Interviewer: The target is a transcription regulator AsnC/Lrp ligand binding domain-containing protein from candidate division MSBL1.

Target sequence: MVIFAGALFLINTRSNATKDVFDSIGNQKGIQKTEMLTGPHDIMALAKTKDMREIKHKLIREIRSIKGVKKTITCLFIEYGSCEATTPPNWMKC

Starting minibinder: SDDSWRKDILMAIRQLLRKLRAMVKAGESEEDIEEVASAIRQAAKFVSPKNRKEIERELKEIMEEVKKNAQ

Predicted structure:
């Protein structure tokens, strides 16, 4: 059984900061995907790692600290190596 | 190539839906509930059309409950 910790970030940025924030997030270790959005949120980012503490204690703080980030929604999730028939554990901070 | 992260986004959306349902049951503010619902709508654009339709249907049902509980 392999456990991965993941996070989905929905991010709002200051005006004229979106590209710089996008690039900064994409440079963060553990970020697998970033996308520009056209809705109320400006950026979506997906992180995945084998170490949940890296996400909870390091990555979330680093993203919130990027110049130009105004607001974040973070959804933490756990993925087990085979979760076809199982419900993932509840995510208390989502 | 890109198929694995699409599955990861689907997993995250399912957790957001669970969070949203819990927020509704807990009577959290409509502003906080709509913020999570908006996050789900945005993320759903990156999953398969089949999964997106299912997510949007479930989200509509939850949001109808919110309006009902607000009265």
């Amino acid at each position: 059984m392999v456990i991965f910790a993941g996070a989905l970030f929905l991010i709002n940025t200051r005006s004229n900061a979106t590209k710089d924030v996008f690039d900064s997030i994409g440079n963060q270790k553990g970020i697998q995907k970033t996308e520009m959005l056209t809705g109320p949120h400006d950026i979506m980012a997906l992180a995945k790692t084998k170490d949940m503490r890296e996400i909870k204690h390091k990555l979330i703080r680093e993203i919130r600290s990027i110049k130009g980030v105004k607001k974040t929604i973070t959804c933490l999730f756990i993925e087990y190596g085979s979760c076809e028939a199982t419900t993932p554990p509840n995510w208390m901070k989502c | 190539s890109d198929d694995s992260w699409r599955k990861d986004i689907l997993m995250a959306i399912r957790q957001l839906l669970r969070k949203l349902r819990a927020m509704v049951k807990a009577g959290e503010s409509e502003e906080d509930i709509e913020e999570v619902a908006s996050a789900i709508r945005q993320a759903a654009k990156f999953v398969s059309p089949k999964n997106r339709k299912e997510i949007e249907r479930e989200l509509k049902e939850i949001m109808e409950e919110v309006k009902k509980n607000a009265q």

Designer: All structures and binding effects here are computed by a model rather than measured.

Interviewer: What happens with A12V and Q42A in the binder?

Designer: The pair is predicted to diminish binding. In the reference, initially the starting design, A12 on helix 1 rests against target L8 and F77, while Q42 on helix 2 hydrogen-bonds to the backbone of target G39. The variant cannot be placed reliably, so crowding by valine and loss of that bond are only possible explanations.

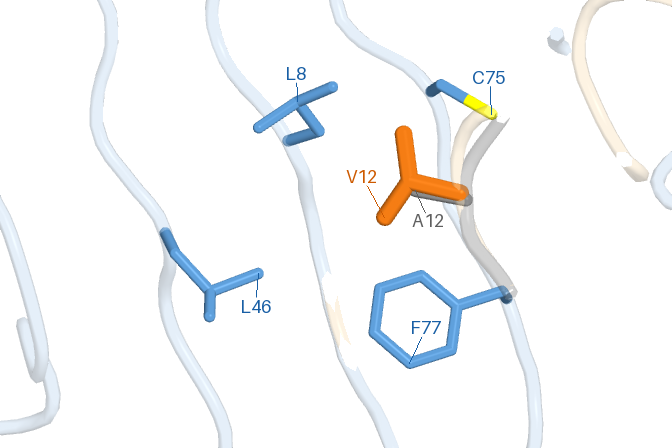
A12V overlaid on the reference pose near target L8, L46, C75 and F77, with the old side chain gray, the new one orange and target residues blue. The close-ups each come from a single predicted structure, whose polar contacts are dashed; some don't hold up in repeat predictions, and the text doesn't count them.

Interviewer: And I9V with A12G?

Designer: This variant is more likely to bind, by the model, and becomes the reference. V9 on helix 1 keeps isoleucine's contact with target M44 and adds L46, while G12 only grazes the target. Binder Q42 gains a hydrogen bond to the backbone of target H41. Smaller side chains may let the helix settle against the target's strands, though neither replacement can be credited alone.

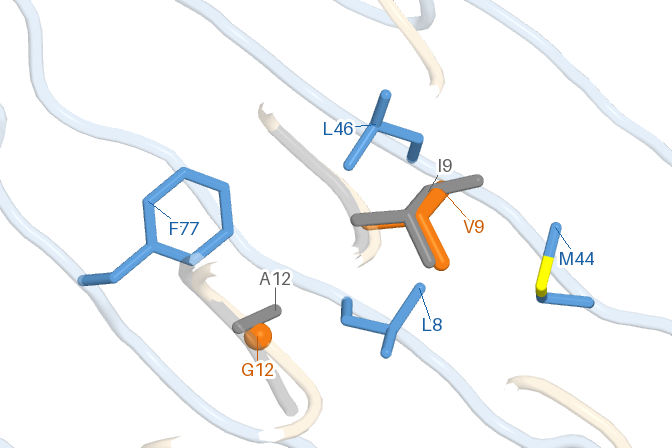
I9V and A12G beside target L8, M44, L46 and F77.

Interviewer: How about M11I and Q42S?

Designer: They are predicted to be tolerated, with little change, so the reference stays. On helix 1, isoleucine meets target F77 and E79 as methionine does. The shorter serine gives up target L37 and G39 but touches L10 and still hydrogen-bonds to H41. Gains and losses may roughly cancel.

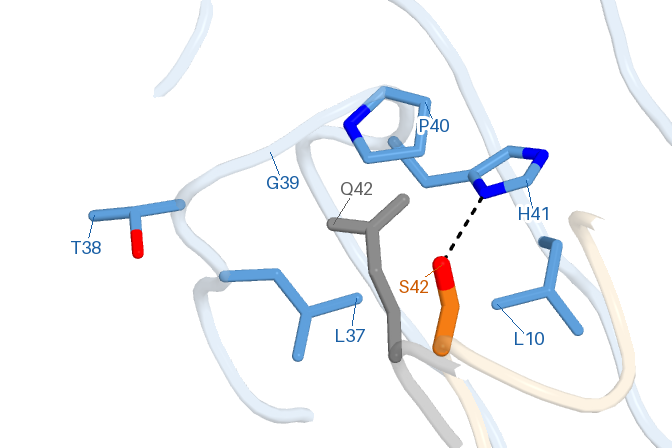
Q42S among target L10, L37, G39 and H41.

Interviewer: What does L16M do alone?

Designer: It is computed to be unfavorable and is dropped. L16 on helix 1 lies against target C75. Methionine additionally reaches target L8 and L10, while binder K19 loses target C94. The contacts do not clearly explain this result.

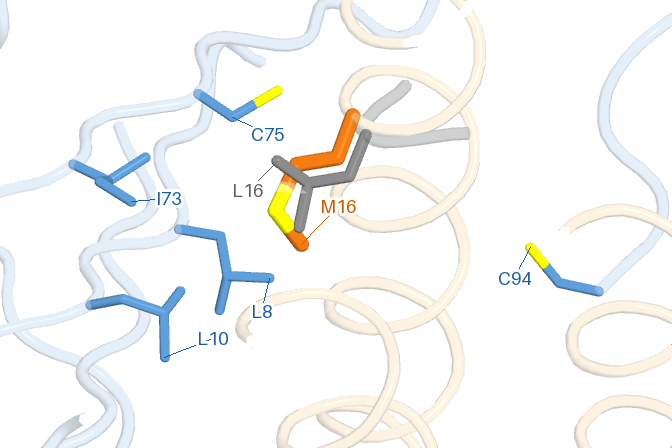
L16M with target L8, L10, C75 and C94.

Interviewer: What about D8H together with A39I?

Designer: That variant is far less likely to bind, by the model. In the reference, D8 on helix 1 forms a salt bridge with target K48 but sits near the negative E79, and A39 on helix 2 touches target L10. No dependable arrangement emerges for the variant. Isoleucine may be too bulky there, but histidine could also be responsible.

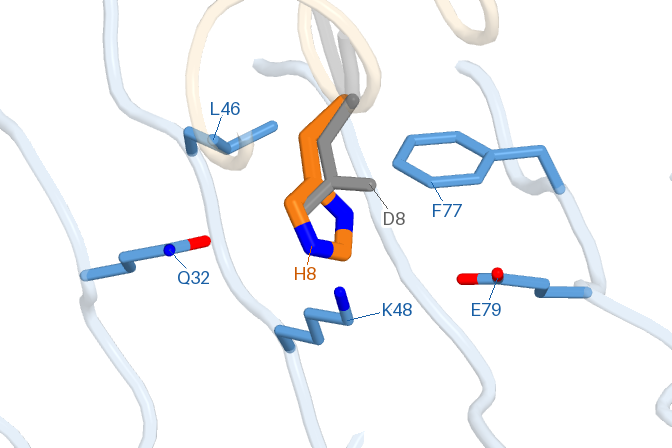
D8H overlaid on the reference pose near target L46, K48, F77 and E79.

Interviewer: And K19I with E35N?

Designer: Together they are predicted to be very damaging. Binder K19 on helix 1 touches target C94, and binder E35 on helix 2 meets target I73 and forms a salt bridge with K71. Neutral asparagine cannot supply that charge pairing, a plausible cost, although the variant's placement is uncertain and neither replacement is isolated.

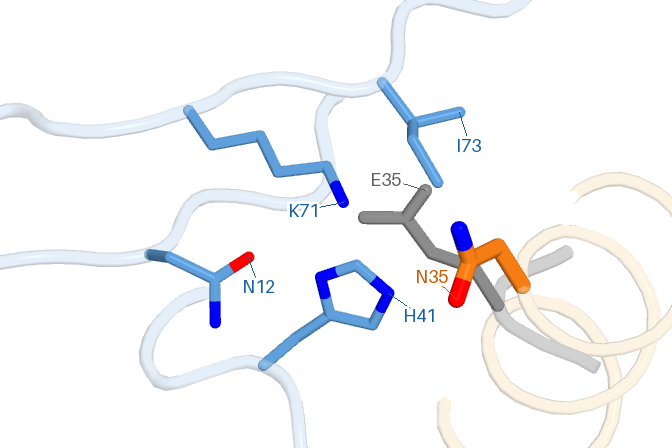
Binder E35N near target N12, H41, K71 and I73.

Interviewer: What comes of D8M?

Designer: It is predicted to boost binding and joins the reference. Methionine keeps the contacts with target L46, K48 and F77 and adds F4 and Q32. The salt bridge disappears, but so does the like charge beside target E79. An acid may be a poor fit for this partly hydrophobic patch despite the nearby lysine.

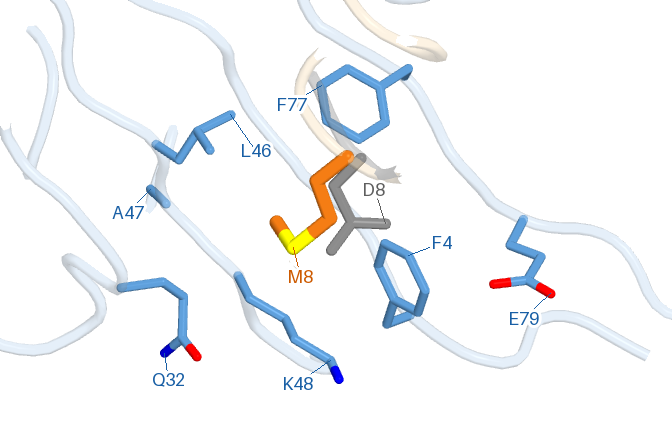
D8M among target F4, Q32, L46, K48, F77 and E79.

Interviewer: How do Q15R and E35K fare?

Designer: The variant is less likely to bind, by the model, and is set aside. On helix 1, arginine keeps glutamine's contacts with target C75 and M92 and adds a hydrogen bond to the latter's backbone. However, binder K35 puts a positive charge beside target K71, in place of a salt bridge. That repulsion seems the likelier cause.

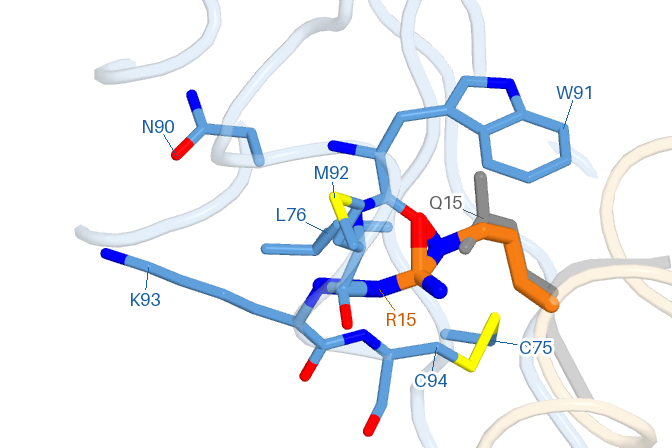
Q15R beside target C75, W91, M92 and C94.

Interviewer: Suppose the replacements are Q15F and F46I?

Designer: These are computed to be strongly unfavorable. F15 keeps target C75 but loses M92. F46 on helix 2 spans target E35, L37 and M44, whereas isoleucine reaches only M44. Binder L16 and K19 also lose target C94. The broad aromatic ring at 46 may matter, but the losses involve both helices.

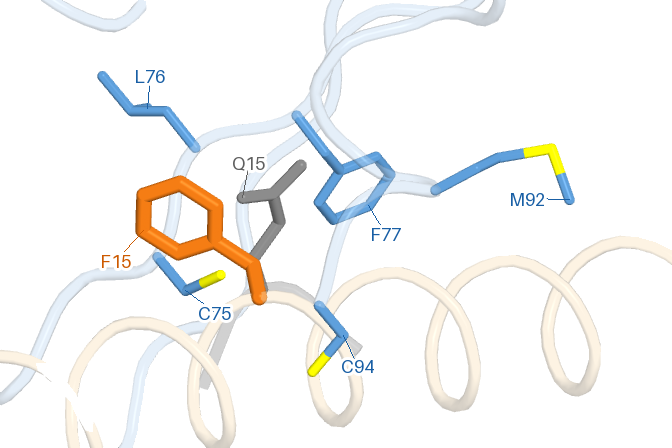
Q15F near target C75, F77, M92 and C94.

Interviewer: And L16V by itself?

Designer: It is predicted to diminish binding sharply. Leucine touches target C75 and C94 in the current reference, while the valine variant has no trustworthy docked structure. Valine is shorter, branches near the backbone and favors helices less, so either reach or helix stability could suffer.

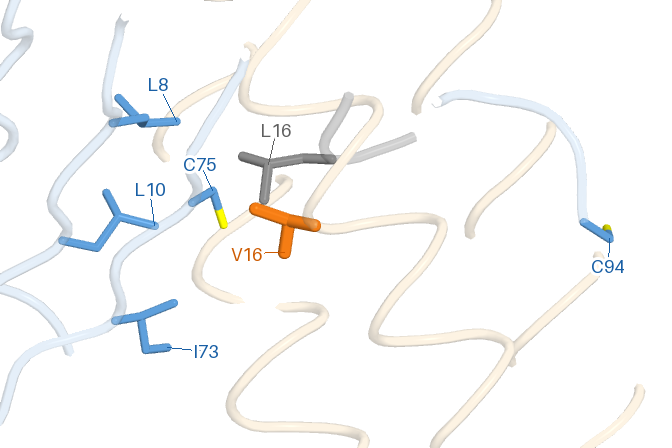
L16V with target L8, L10, C75 and C94.

Interviewer: What about A39L and K45R?

Designer: By the model, this variant is much less likely to bind. In the reference, A39 sits against target L10, and K45 on helix 2 just brushes target T38. The new contacts cannot be read with confidence. As with A39I, enlarging position 39 is suspect, but again a second replacement clouds the comparison.

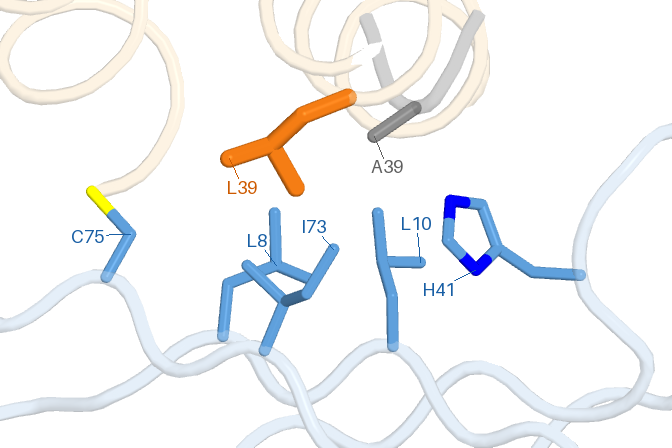
A39L among target L8, L10, H41 and I73.

Interviewer: What happens with K19D and Q42S?

Designer: The combination is predicted to be advantageous, and both are carried forward. Binder position 19 trades contact and a backbone hydrogen bond with target C94 for contact with W91. Serine loses target L37 and the bond to H41's backbone but keeps a hydrogen bond to that histidine. Binder A39 now reaches target I73, and binder K45 bonds to the backbone of target T38. Helix 2 may sit better, though Q42S brings no gain alongside M11I, so serine cannot simply take the credit.

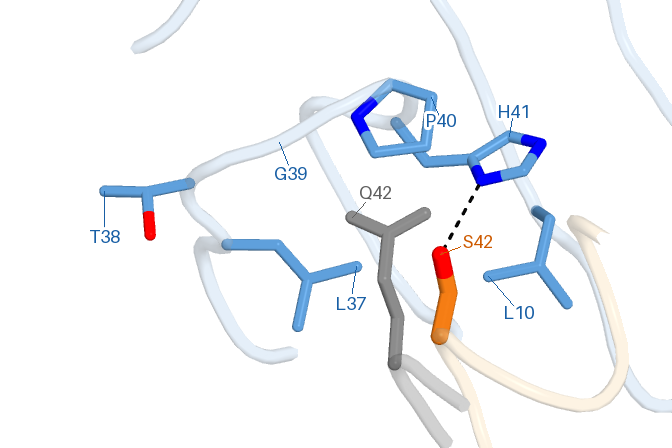
Q42S beside target L37, T38 and H41.

Interviewer: What if M8D restores the aspartate now?

Designer: That is computed to be unfavorable, so methionine stays. The salt bridge with target K48 returns, along with the like charge near E79, and binder positions 8 and 11 both lose target F4. This agrees with the earlier comparison.

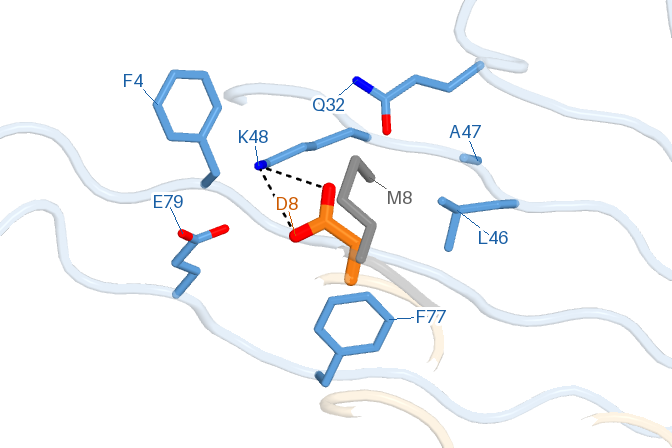
M8D near target F4, K48, F77 and E79.

Interviewer: And M8D combined with F46V?

Designer: The pair is predicted to be damaging. Aspartate again sits by target K48 and E79, now losing both F4 and F77. Valine retains target E35 and M44 but misses L37. Since M8D is unfavorable alone, valine's share is unclear.

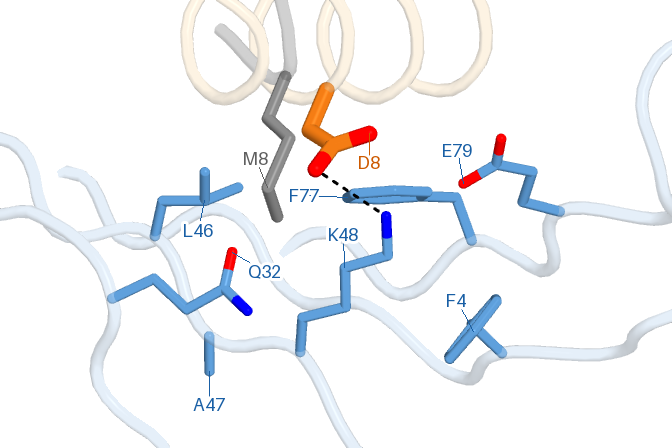
M8D with target F4, L46, K48, F77 and E79.

Interviewer: How does V9K fare?

Designer: It is computed to be highly unfavorable. Valine nestles against target M44 and L46, and the lysine variant finds no convincing placement. Burying a long, charged side chain against those hydrophobic residues is probably costly.

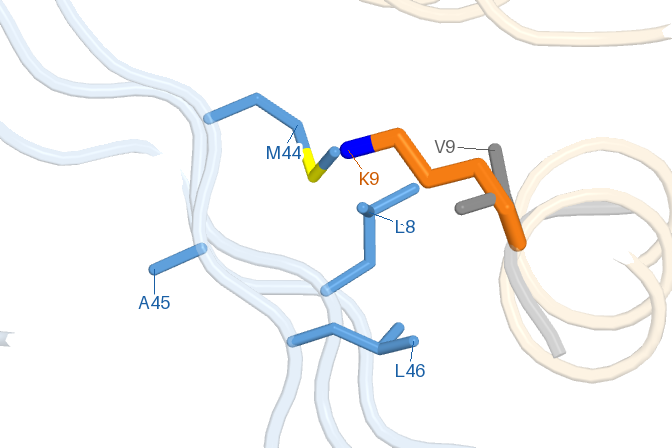
V9K overlaid on the reference pose near target L8, M44 and L46.

Interviewer: What does M8S do?

Designer: It leaves the design about as likely to bind, by the model, and the reference keeps methionine. Serine loses target F4, K48 and F77, retains L46 and hydrogen-bonds to E79. That bond may offset the lost packing, or methionine's advantage over aspartate may come mostly from removing the negative charge.

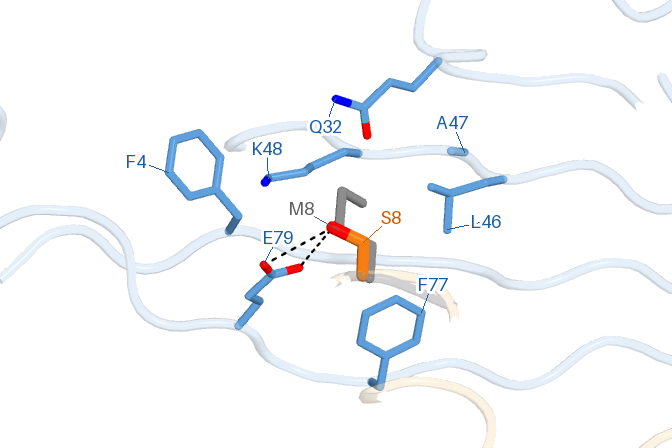
M8S among target F4, L46, K48 and E79.

Interviewer: And M11I with L16M?

Designer: They are predicted to be tolerated, without a gain, and are not adopted. Isoleucine keeps target F77 and E79 but loses F4, while M16 touches target C75 as leucine does. L16M alone is unfavorable in an earlier reference, so its effect apparently depends on the surrounding sequence.

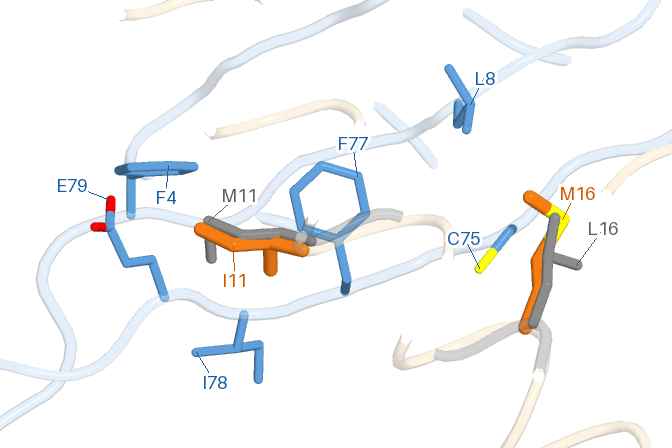
M11I and L16M beside target F4, C75, F77 and E79.

Interviewer: Which design comes out best overall?

Designer: The one carrying D8M, I9V, A12G, K19D and Q42S. By the model, it is far more likely to bind than the start, and its interface is confidently predicted.

Final sequence: SDDSWRKMVLMGIRQLLRDLRAMVKAGESEEDIEEVASAIRSAAKFVSPKNRKEIERELKEIMEEVKKNAQ

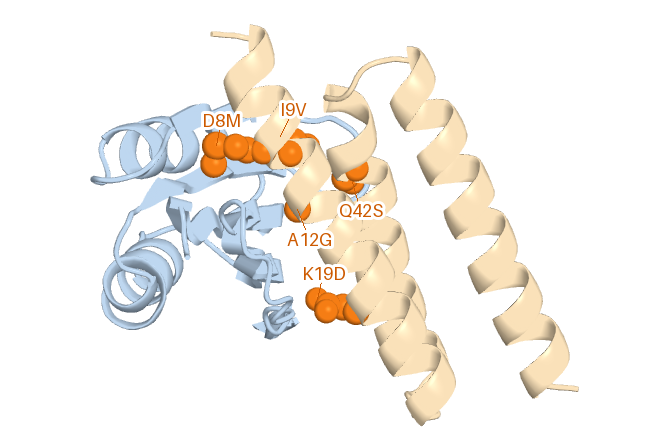
The whole final complex, with the target pale blue, the binder pale orange and side chains that differ from the start as orange spheres.

Interviewer: What does this target want from a binder?

Designer: On helix 1, the predictions favor a largely nonpolar face against the target's strands. That means an uncharged methionine or serine at 8 near target E79, compact V9 with G12 by target M44, L46 and F77, methionine or isoleucine at 11, and leucine at 16 against target C75. Binder D19 and M23, with V36 from helix 2, meet target W91.

On helix 2, they favor an acid at 35, which pairs with target K71 and K93, and small A39 against target L10. The best design also has S42 bonding to target H41 and aromatic F46 across target E35, L37 and M44. These helix 2 preferences rest on paired replacements and are less certain.

The predictions argue against aspartate at binder position 8, lysine at 9 and valine at 16, and more tentatively against added bulk at 39, loss of the acid at 35 or a smaller side chain at 46.